Client: A phenylalanine sits on a strand of my target site, among hydrophobic and charged neighbors. The target is a DUF5675 family protein from Maridesulfovibrio, and the binder is an antibody Fv.

Target sequence: MKKLPPLDAFILRQPSTDQGTLGVLTIPEVNFKCFTIELPWLDNANGISCVPIGIYKLILRWSDHWKSYVYQFVRVPGRTAVQAHWGNVAGDKSKNFKSHSKGCVLLGSMVCQIWGQLAVGNSKNTFRKFLAATYGRDLLLEIREA

Starting Fv: VH: QVQLQESGPGLVKPSETLSLTCTVSGFSEFHTEDHWVRQAPGKGLEWLGVIDSNGKTNYNTPFTSRLTISVDTSKNQFSLKLSSVTAADTAVYYCARDKMAAILHWGQGTLVTVSS VL: EIVLTQSPDFQSVTPKEKVTITCRASQSVKQYFHWYQQKPDQSPKLLIKHIEYLESGIPSRFSGSGSGTDFTLTINSLEAEDAATYYCQQSQSKPWTFGQGTKLEIK

Predicted complex (target, then binder):
């Protein structure tokens, strides 16, 4: 049985804010595009920061926490259990913003506000479309800043 | 599929300017940069410089005073000018394009000989 | 500037044997490390990107490994068509640099 090669994927981040780091995820081979939100850049601090810019392998893994398959980052320096999954907000909790992320990438089809805070919307449906488009293939993801 | 093709004179006189053009065809990929690499006969690969999607250039240190890389988006071309050439600049010149900072697409190469 | 030093410069090997080529970087290149194959009178060809990922169409007998500053290209059962010069390359920082090359010949 031949495994399909990894998909090349890209996140282009906007500058971080205390309410999160917006970006755009694209996977050209399968014509997939969506918005992302991650935590602010806080020096790669575990549970608090988005991951460093760079290239990562992501693999599909079952998550007991989410009761779903999610994409897990492989070998993020100084971090554990960084994933791509669904969620709306990724703000700095030390500044009283809400977060659904401890370092994970959250996907959505639109940029919006929830509780007056920067957010991505339609996240669970977007994540399901993301899973359908990737069809269980590994990802080689480049995260870069604009 | 992306294809790159070098064009330009194969013979350049010493002290003159070497000028090459790379024509790019095929679908443009995201997050790519365009490079020039050369190889003297019987020698290894030497990276000359790059132009990114914003038009910003970076040149290898020995070439900073002599090298210009530019782009013509209307013609899907980027170019190389290397001034004040000597016999040491005789090489096969490749244009190339990266994907995720790995040089995936290479032209066929064109030999440029610097000779009187 | 990051200097890449390959070893060996030249290797003559018997078909079906395992071949190992190493490359050492003068400072960390993280995952921005690649291997190229160049046959005589041909353009270089990307074999392995980002340390370990085979480019599409590259035979599975090729593999890459390493981390940080020390990297290895392995051909686990050499074929006659693998006679070529192999270059490592880093794209962690500009200027991008290549190793000096390893020429591989068939006995």
């Amino acid at each position: 049985m031949k495994k399909l090669p990894p998909l090349d994927a890209f996140i282009l981040r906007q500058p971080s804010t205390d309410q999160g780091t917006l970006g755009v995820l694209t996977i050209p081979e399968v014509n997939f595009k969506c918005f992302t939100i991650e935590l602010p850049w806080l020096d790669n601090a575990n549970g608090i920061s988005c991951v460093p810019i760079g290239i990562y392998k992501l693999i599909l893994r079952w998550s007991d926490h989410w009761k779903s398959y999610v994409y897990q980052f492989v070998r993020v320096p100084g971090r554990t259990a960084v994933q791509a999954h669904w969620g709306n907000v990724a703000g700095d909790k030390s500044k009283n913003f809400k977060s659904h992320s401890k370092g994970c990438v959250l996907l959505g089809s639109m940029v919006c506000q929830i509780w007056g805070q920067l957010a991505v919307g339609n996240s669970k449906n977007t994540f399901r479309k993301f899973l359908a488009a990737t069809y269980g293939r590994d990802l080689l993801l480049e995260i870069r800043e604009a | 599929q992306v294809q790159l093709q070098e064009s330009g004179p194969g013979l350049v006189k010493p002290s003159e300017t070497l000028s090459l053009t790379c024509t790019v065809s095929g679908f443009s990929e995201f997050h790519t940069e365009d490079h020039w690499v050369r190889q003297a006969p019987g020698k290894g690969l030497e990276w000359l410089g790059v132009i990114d999607s914003n038009g910003k250039t970076n040149y290898n240190t020995p070439f900073t005073s002599r090298l210009t890389i530019s782009v013509d988006t209307s013609k899907n071309q980027f170019s190389l000018k290397l001034s004040s050439v000597t016999a040491a600049d005789t090489a096969v010149y490749y244009c190339a394009r990266d994907k995720m900072a790995a040089i995936l697409h290479w032209g066929q190469g064109t030999l440029v000989t610097v000779s009187s | 500037e990051i200097v890449l030093t390959q070893s060996p410069d030249f290797q003559s090997v018997t078909p079906k044997e395992k071949v190992t080529i190493t490359c050492r970087a003068s400072q960390s290149v993280k995952q921005y490390f690649h291997w190229y194959q160049q046959k005589p009178d041909q353009s270089p060809k990307l074999l392995i990107k980002h340390i370990e990922y085979l480019e599409s169409g590259i035979p599975s007998r090729f593999s890459g490994s390493g981390s940080g500053t020390d990297f290895t290209l392995t051909i686990n059962s050499l074929e006659a068509e693998d006679a070529a010069t192999y270059y490592c390359q880093q794209s962690q920082s500009k200027p991008w640099t290549f190793g000096q090359g390893t020429k591989l010949e068939i006995k």

How should I read the mutants?

Consultant: All structures and outcomes here are computed predictions about the interface, not measurements. Each mutant is compared with the parent sequence, meaning the best design so far. HC and LC mark the antibody's heavy and light chains, each numbered sequentially.

Client: Is binding impaired by LC Q31A?

Consultant: Yes, it's predicted to be impaired. LC Gln31 only grazes target Ile55, and the alanine mutant can't be placed reliably on the target. So small a contact doesn't readily explain the loss.

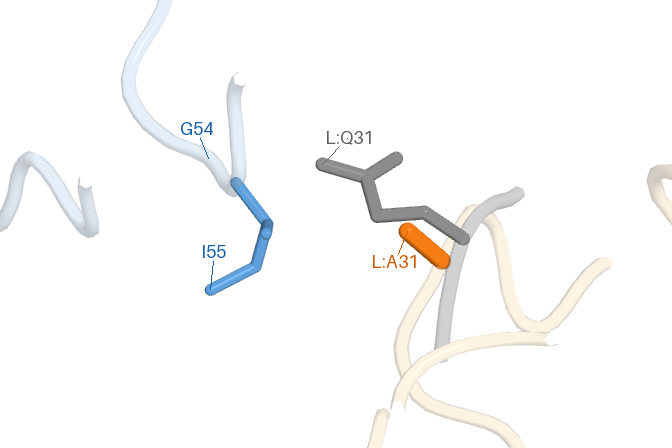
LC Q31A beside target Gly54 and Ile55, with the old side chain gray, the new one orange and target residues blue. In every panel, a dashed line is a polar contact in that particular model; only those that persist from model to model count as bonds in the text.

Client: Would LC H50Y be a stronger or a weaker candidate for binding?

Consultant: Weaker, the prediction suggests. LC His50 rests against target Ile55 and Leu140, while the tyrosine mutant has no dependable pose. A larger ring may crowd that hydrophobic patch.

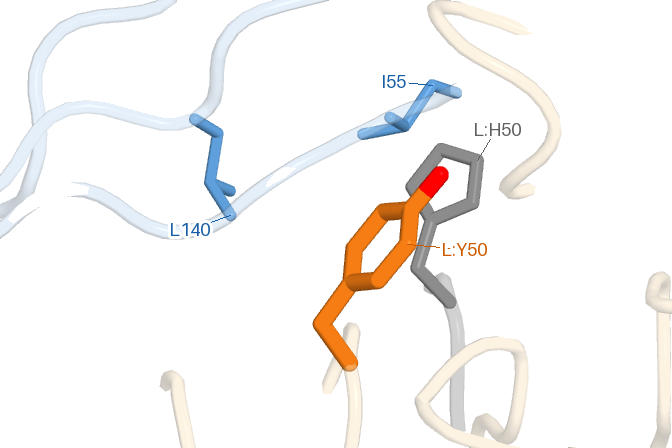
LC H50Y with target Ile55 and Leu140.

Client: I'm tempted to drop HC M100F from the panel. Would I miss a better binder?

Consultant: No, drop it; predicted binding declines sharply. HC Met100, in CDR-H3, lies across target Asp8, Phe10, Leu140, Leu141 and Glu142. With phenylalanine, no convincing arrangement emerges. I infer that flexible methionine follows this surface in a way a rigid ring can't.

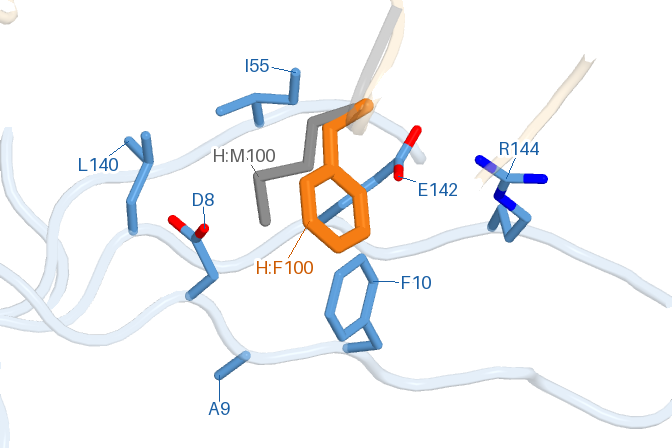
HC M100F laid onto the parent's pose, with target residues including Asp8, Phe10, Leu140 and Glu142.

Client: Is binding impaired by HC K99R?

Consultant: No, it's predicted to be preserved. HC Lys99 leans on target Asp8 and forms a salt bridge with it. Arginine loses the packing but keeps the bridge, which may be enough. The parent sequence stays.

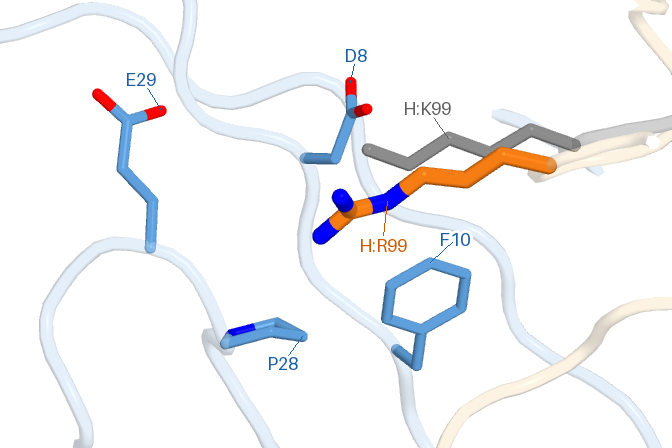
HC K99R with target Asp8, Phe10, Pro28 and Glu29.

Client: Would LC Q31M + LC E52Y be stronger or weaker?

Consultant: Weaker, as modelled. The parent has LC Gln31 brushing target Ile55 and LC Glu52 salt-bridged to target Arg75; the mutant's placement is uncertain. Tyrosine can't supply that negative charge, but either change could be responsible.

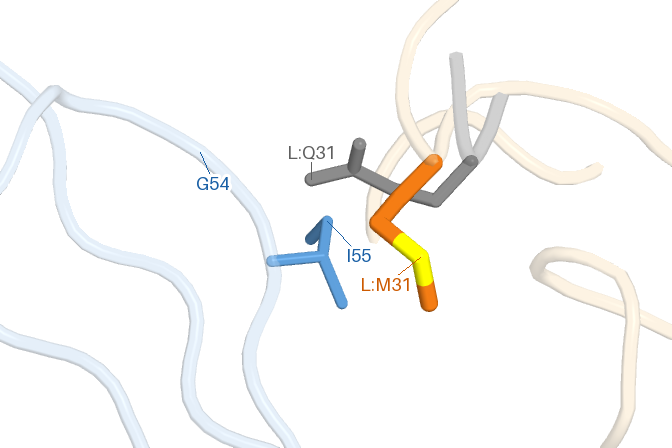
LC Q31M with target Gly54 and Ile55.

Client: Would dropping HC H31D + LC Y32L mean missing a better binder?

Consultant: No, expected binding declines. HC His31 contacts target Phe10, Leu12 and Arg144, with a backbone hydrogen bond to that arginine, while LC Tyr32 covers target Ile55. The mutant has no trustworthy pose. Removing both rings may cost packing, though I can't divide the blame.

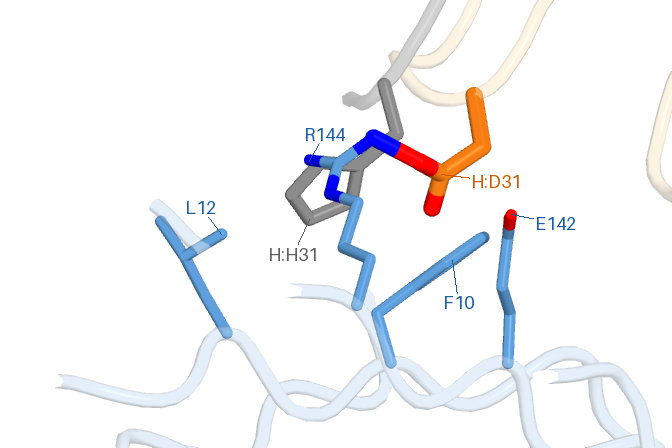
HC H31D with target Phe10, Leu12, Glu142 and Arg144.

Client: Does HC A101S impair binding?

Consultant: Not at all; predicted binding is enhanced. HC Ala101 has no steady contact, whereas serine just reaches target Glu142 and Arg144. A small hydroxyl plausibly suits that charged pair, although the contacts are light and HC His31 loses its backbone hydrogen bond to target Arg144. The change joins the parent sequence.

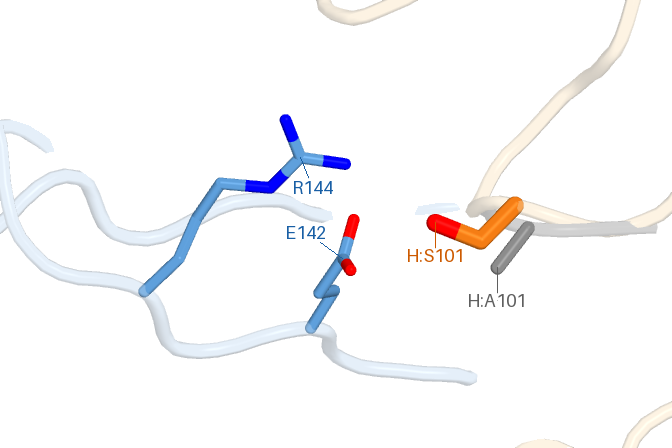
HC A101S with target Glu142 and Arg144.

Client: Is HC H31K + HC M100E a stronger or a weaker candidate?

Consultant: Much weaker, by prediction. The mutant can't be positioned with confidence, so I reason from the parent. HC His31 touches target Arg144, which could repel lysine. HC Met100 touches target Phe10 and Leu140 along with acidic Asp8 and Glu142, a poor setting for glutamate. Neither effect is isolated.

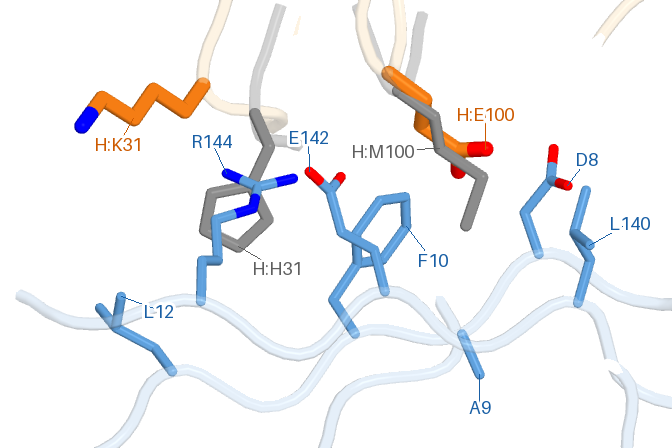
HC H31K + HC M100E with target residues including Asp8, Phe10, Glu142 and Arg144.

Client: If I drop HC H31N, do I miss a better binder?

Consultant: No, it's expected to bind about the same. Histidine's packing against target Phe10, Leu12 and Arg144 shrinks to a glancing contact with Arg144, while HC Ser101 gains a hydrogen bond to target Glu142. These may offset each other. The parent sequence keeps histidine.

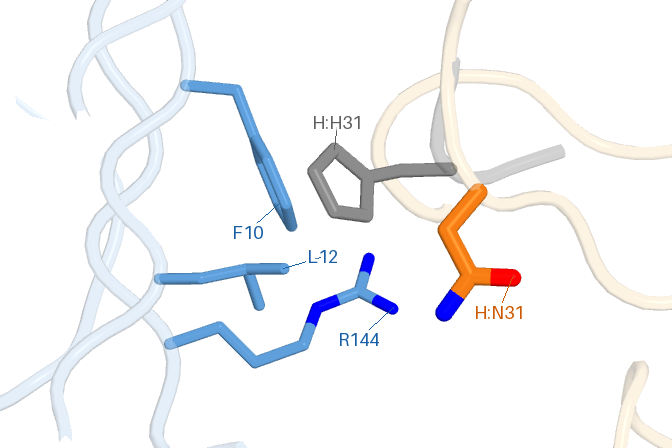
HC H31N with target Phe10, Leu12 and Arg144.

Client: Is binding impaired by HC H31F + LC Y53I?

Consultant: Yes, computed binding is impaired. HC Phe31 keeps histidine's partners and adds target Glu142. LC Ile53 retains target Leu140 but trades Lys57 for Pro6. Elsewhere, LC His50 picks up target Leu140, and LC Glu52 forms a salt bridge with target Lys57. These mostly added contacts don't explain the decline.

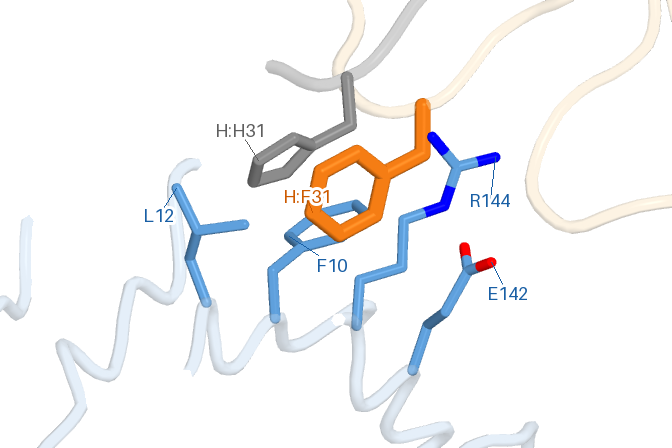
HC H31F with target Phe10, Leu12, Glu142 and Arg144.

Client: Would LC Y53R make a stronger or a weaker binder?

Consultant: Far weaker, the prediction says. LC Tyr53 lies against target Lys57 and Leu140, and the arginine mutant finds no reliable placement. It probably sacrifices aromatic packing while bringing positive charge near that lysine.

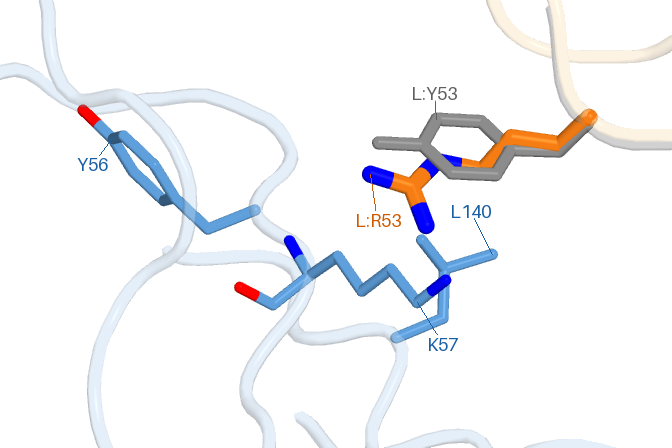
LC Y53R laid onto the parent's pose, with target Tyr56, Lys57 and Leu140.

Client: I'm tempted to drop LC H50V + LC E55A. Would I miss a better binder?

Consultant: Yes, keep it; it's predicted to bind far better. In this parent LC His50 contacts only target Ile55, while valine meets both Ile55 and Leu140. Neither LC Glu55 nor its alanine replacement steadily touches the target. Meanwhile, HC Lys99 gains packing against target Phe10, and HC Ser101 hydrogen-bonds to target Glu142 and Arg144.

A compact hydrophobic residue may let the whole interface settle, but removing the glutamate could help indirectly, so the credit belongs to the pair. Both enter the parent sequence.

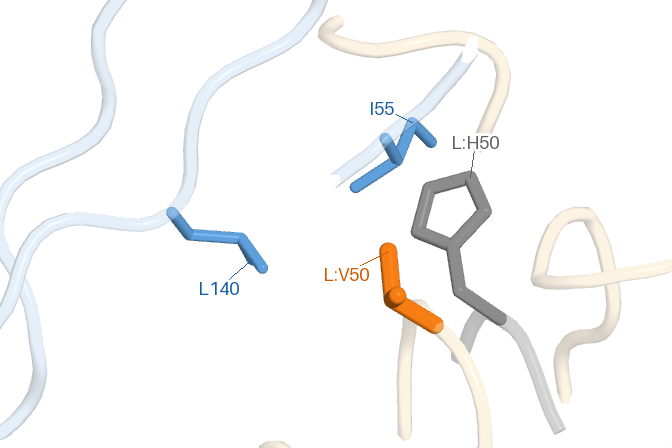
LC H50V with target Ile55 and Leu140.

Client: Is binding impaired by LC Y53I on its own?

Consultant: Yes, modelled binding is impaired. LC Tyr53 now spans target Pro6 and Leu140, and isoleucine holds only Leu140. HC Lys99 also loses target Phe10, and HC Ser101 loses its hydrogen bonds. The ring's reach may help seat both chains.

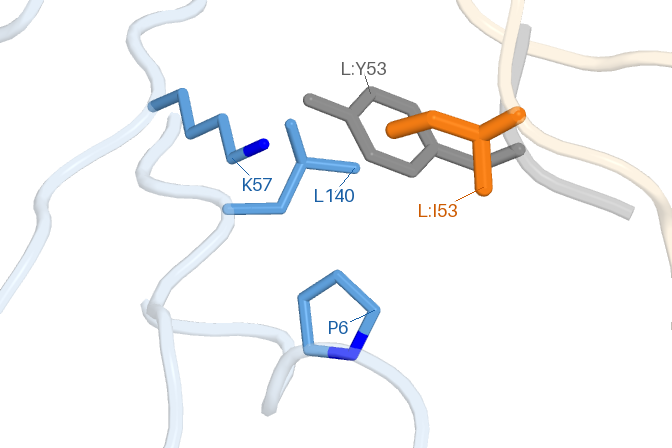
LC Y53I with target Pro6, Lys57 and Leu140.

Client: Would HC K99Y be a stronger or a weaker candidate?

Consultant: Stronger, the prediction suggests. Lysine has a salt bridge to target Asp8 and contacts Phe10. Tyrosine hydrogen-bonds to Asp8 instead and nestles against both residues, so a ring with a polar tip seems to suit this mixed surface. HC His31 loses target Phe10, and HC Ser101 loses its hydrogen bond to target Arg144, yet the mutant becomes the parent sequence.

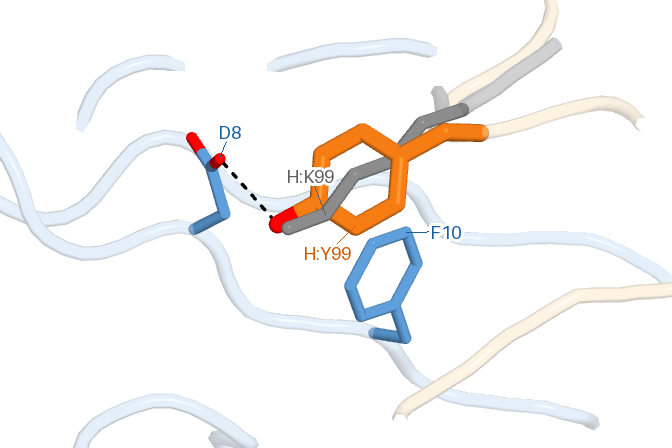
HC K99Y with target Asp8 and Phe10.

Client: Would leaving out HC F30V + LC Y53F cost me a better binder?

Consultant: No, predicted binding is about the same. HC Phe30 contacts target Phe10, Leu12 and Thr26; valine exchanges Leu12 for Pro28. LC Phe53 keeps tyrosine's contacts with target Pro6 and Leu140. The hydroxyl may be dispensable, though the changes could mask each other. Neither is carried forward.

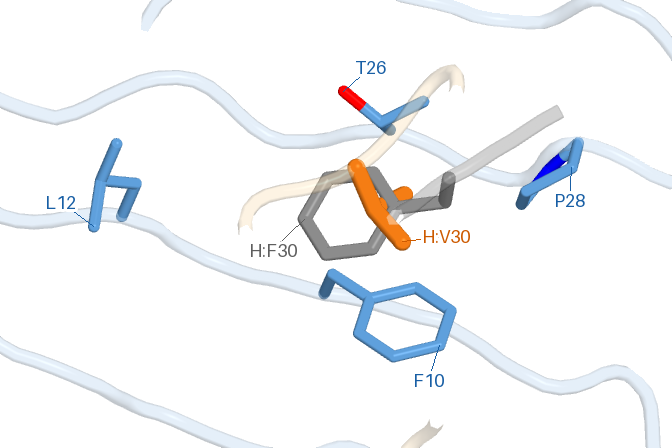
HC F30V with target Phe10, Leu12, Thr26 and Pro28.

Client: Which design comes out best overall?

Consultant: The one carrying HC K99Y + HC A101S + LC H50V + LC E55A. It's predicted to bind far better than the start, with a confidently modelled interface.

Final Fv: VH: QVQLQESGPGLVKPSETLSLTCTVSGFSEFHTEDHWVRQAPGKGLEWLGVIDSNGKTNYNTPFTSRLTISVDTSKNQFSLKLSSVTAADTAVYYCARDYMSAILHWGQGTLVTVSS VL: EIVLTQSPDFQSVTPKEKVTITCRASQSVKQYFHWYQQKPDQSPKLLIKVIEYLASGIPSRFSGSGSGTDFTLTINSLEAEDAATYYCQQSQSKPWTFGQGTKLEIK

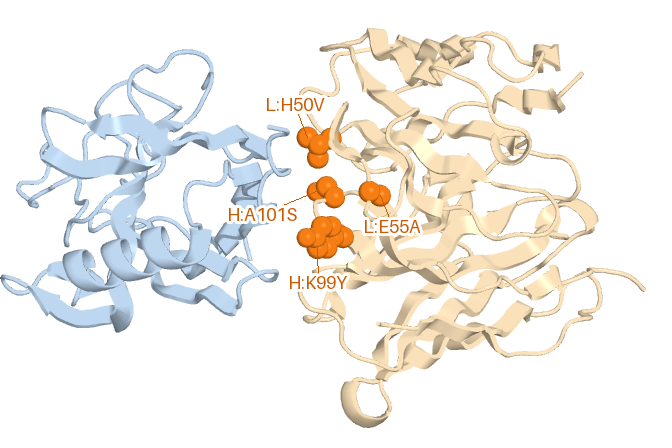
The whole final complex, with the target pale blue, the binder pale orange and side chains that differ from the start as orange spheres.

Client: What does this target want from a binder?

Consultant: The predictions favor hydrophobic cover over its strands, with polar partners for the nearby charges. In CDR-H3, that means tyrosine at HC 99 against target Asp8 and Phe10, flexible methionine at HC 100 across target Phe10 and Leu140, and a small hydroxyl at HC 101 for target Glu142. HC Phe30 covers target Phe10, Leu12 and Thr26.

On the light chain, they favor an aromatic ring at LC 53 over target Pro6 and Leu140, and compact valine at LC 50 against target Ile55 and Leu140, accompanied by alanine at LC 55. LC Tyr32 adds cover over target Gly54 and Ile55.

In the final model, target Arg144 forms salt bridges with HC Glu33 and HC Asp98 and a hydrogen bond with HC Thr32, while target Asp8 pairs with LC Lys49, though no mutant tests those antibody positions.

The predictions disfavor phenylalanine at HC 100, tyrosine at LC 50, arginine or isoleucine at LC 53, alanine at LC 31, and lysine at HC 31 combined with glutamate at HC 100.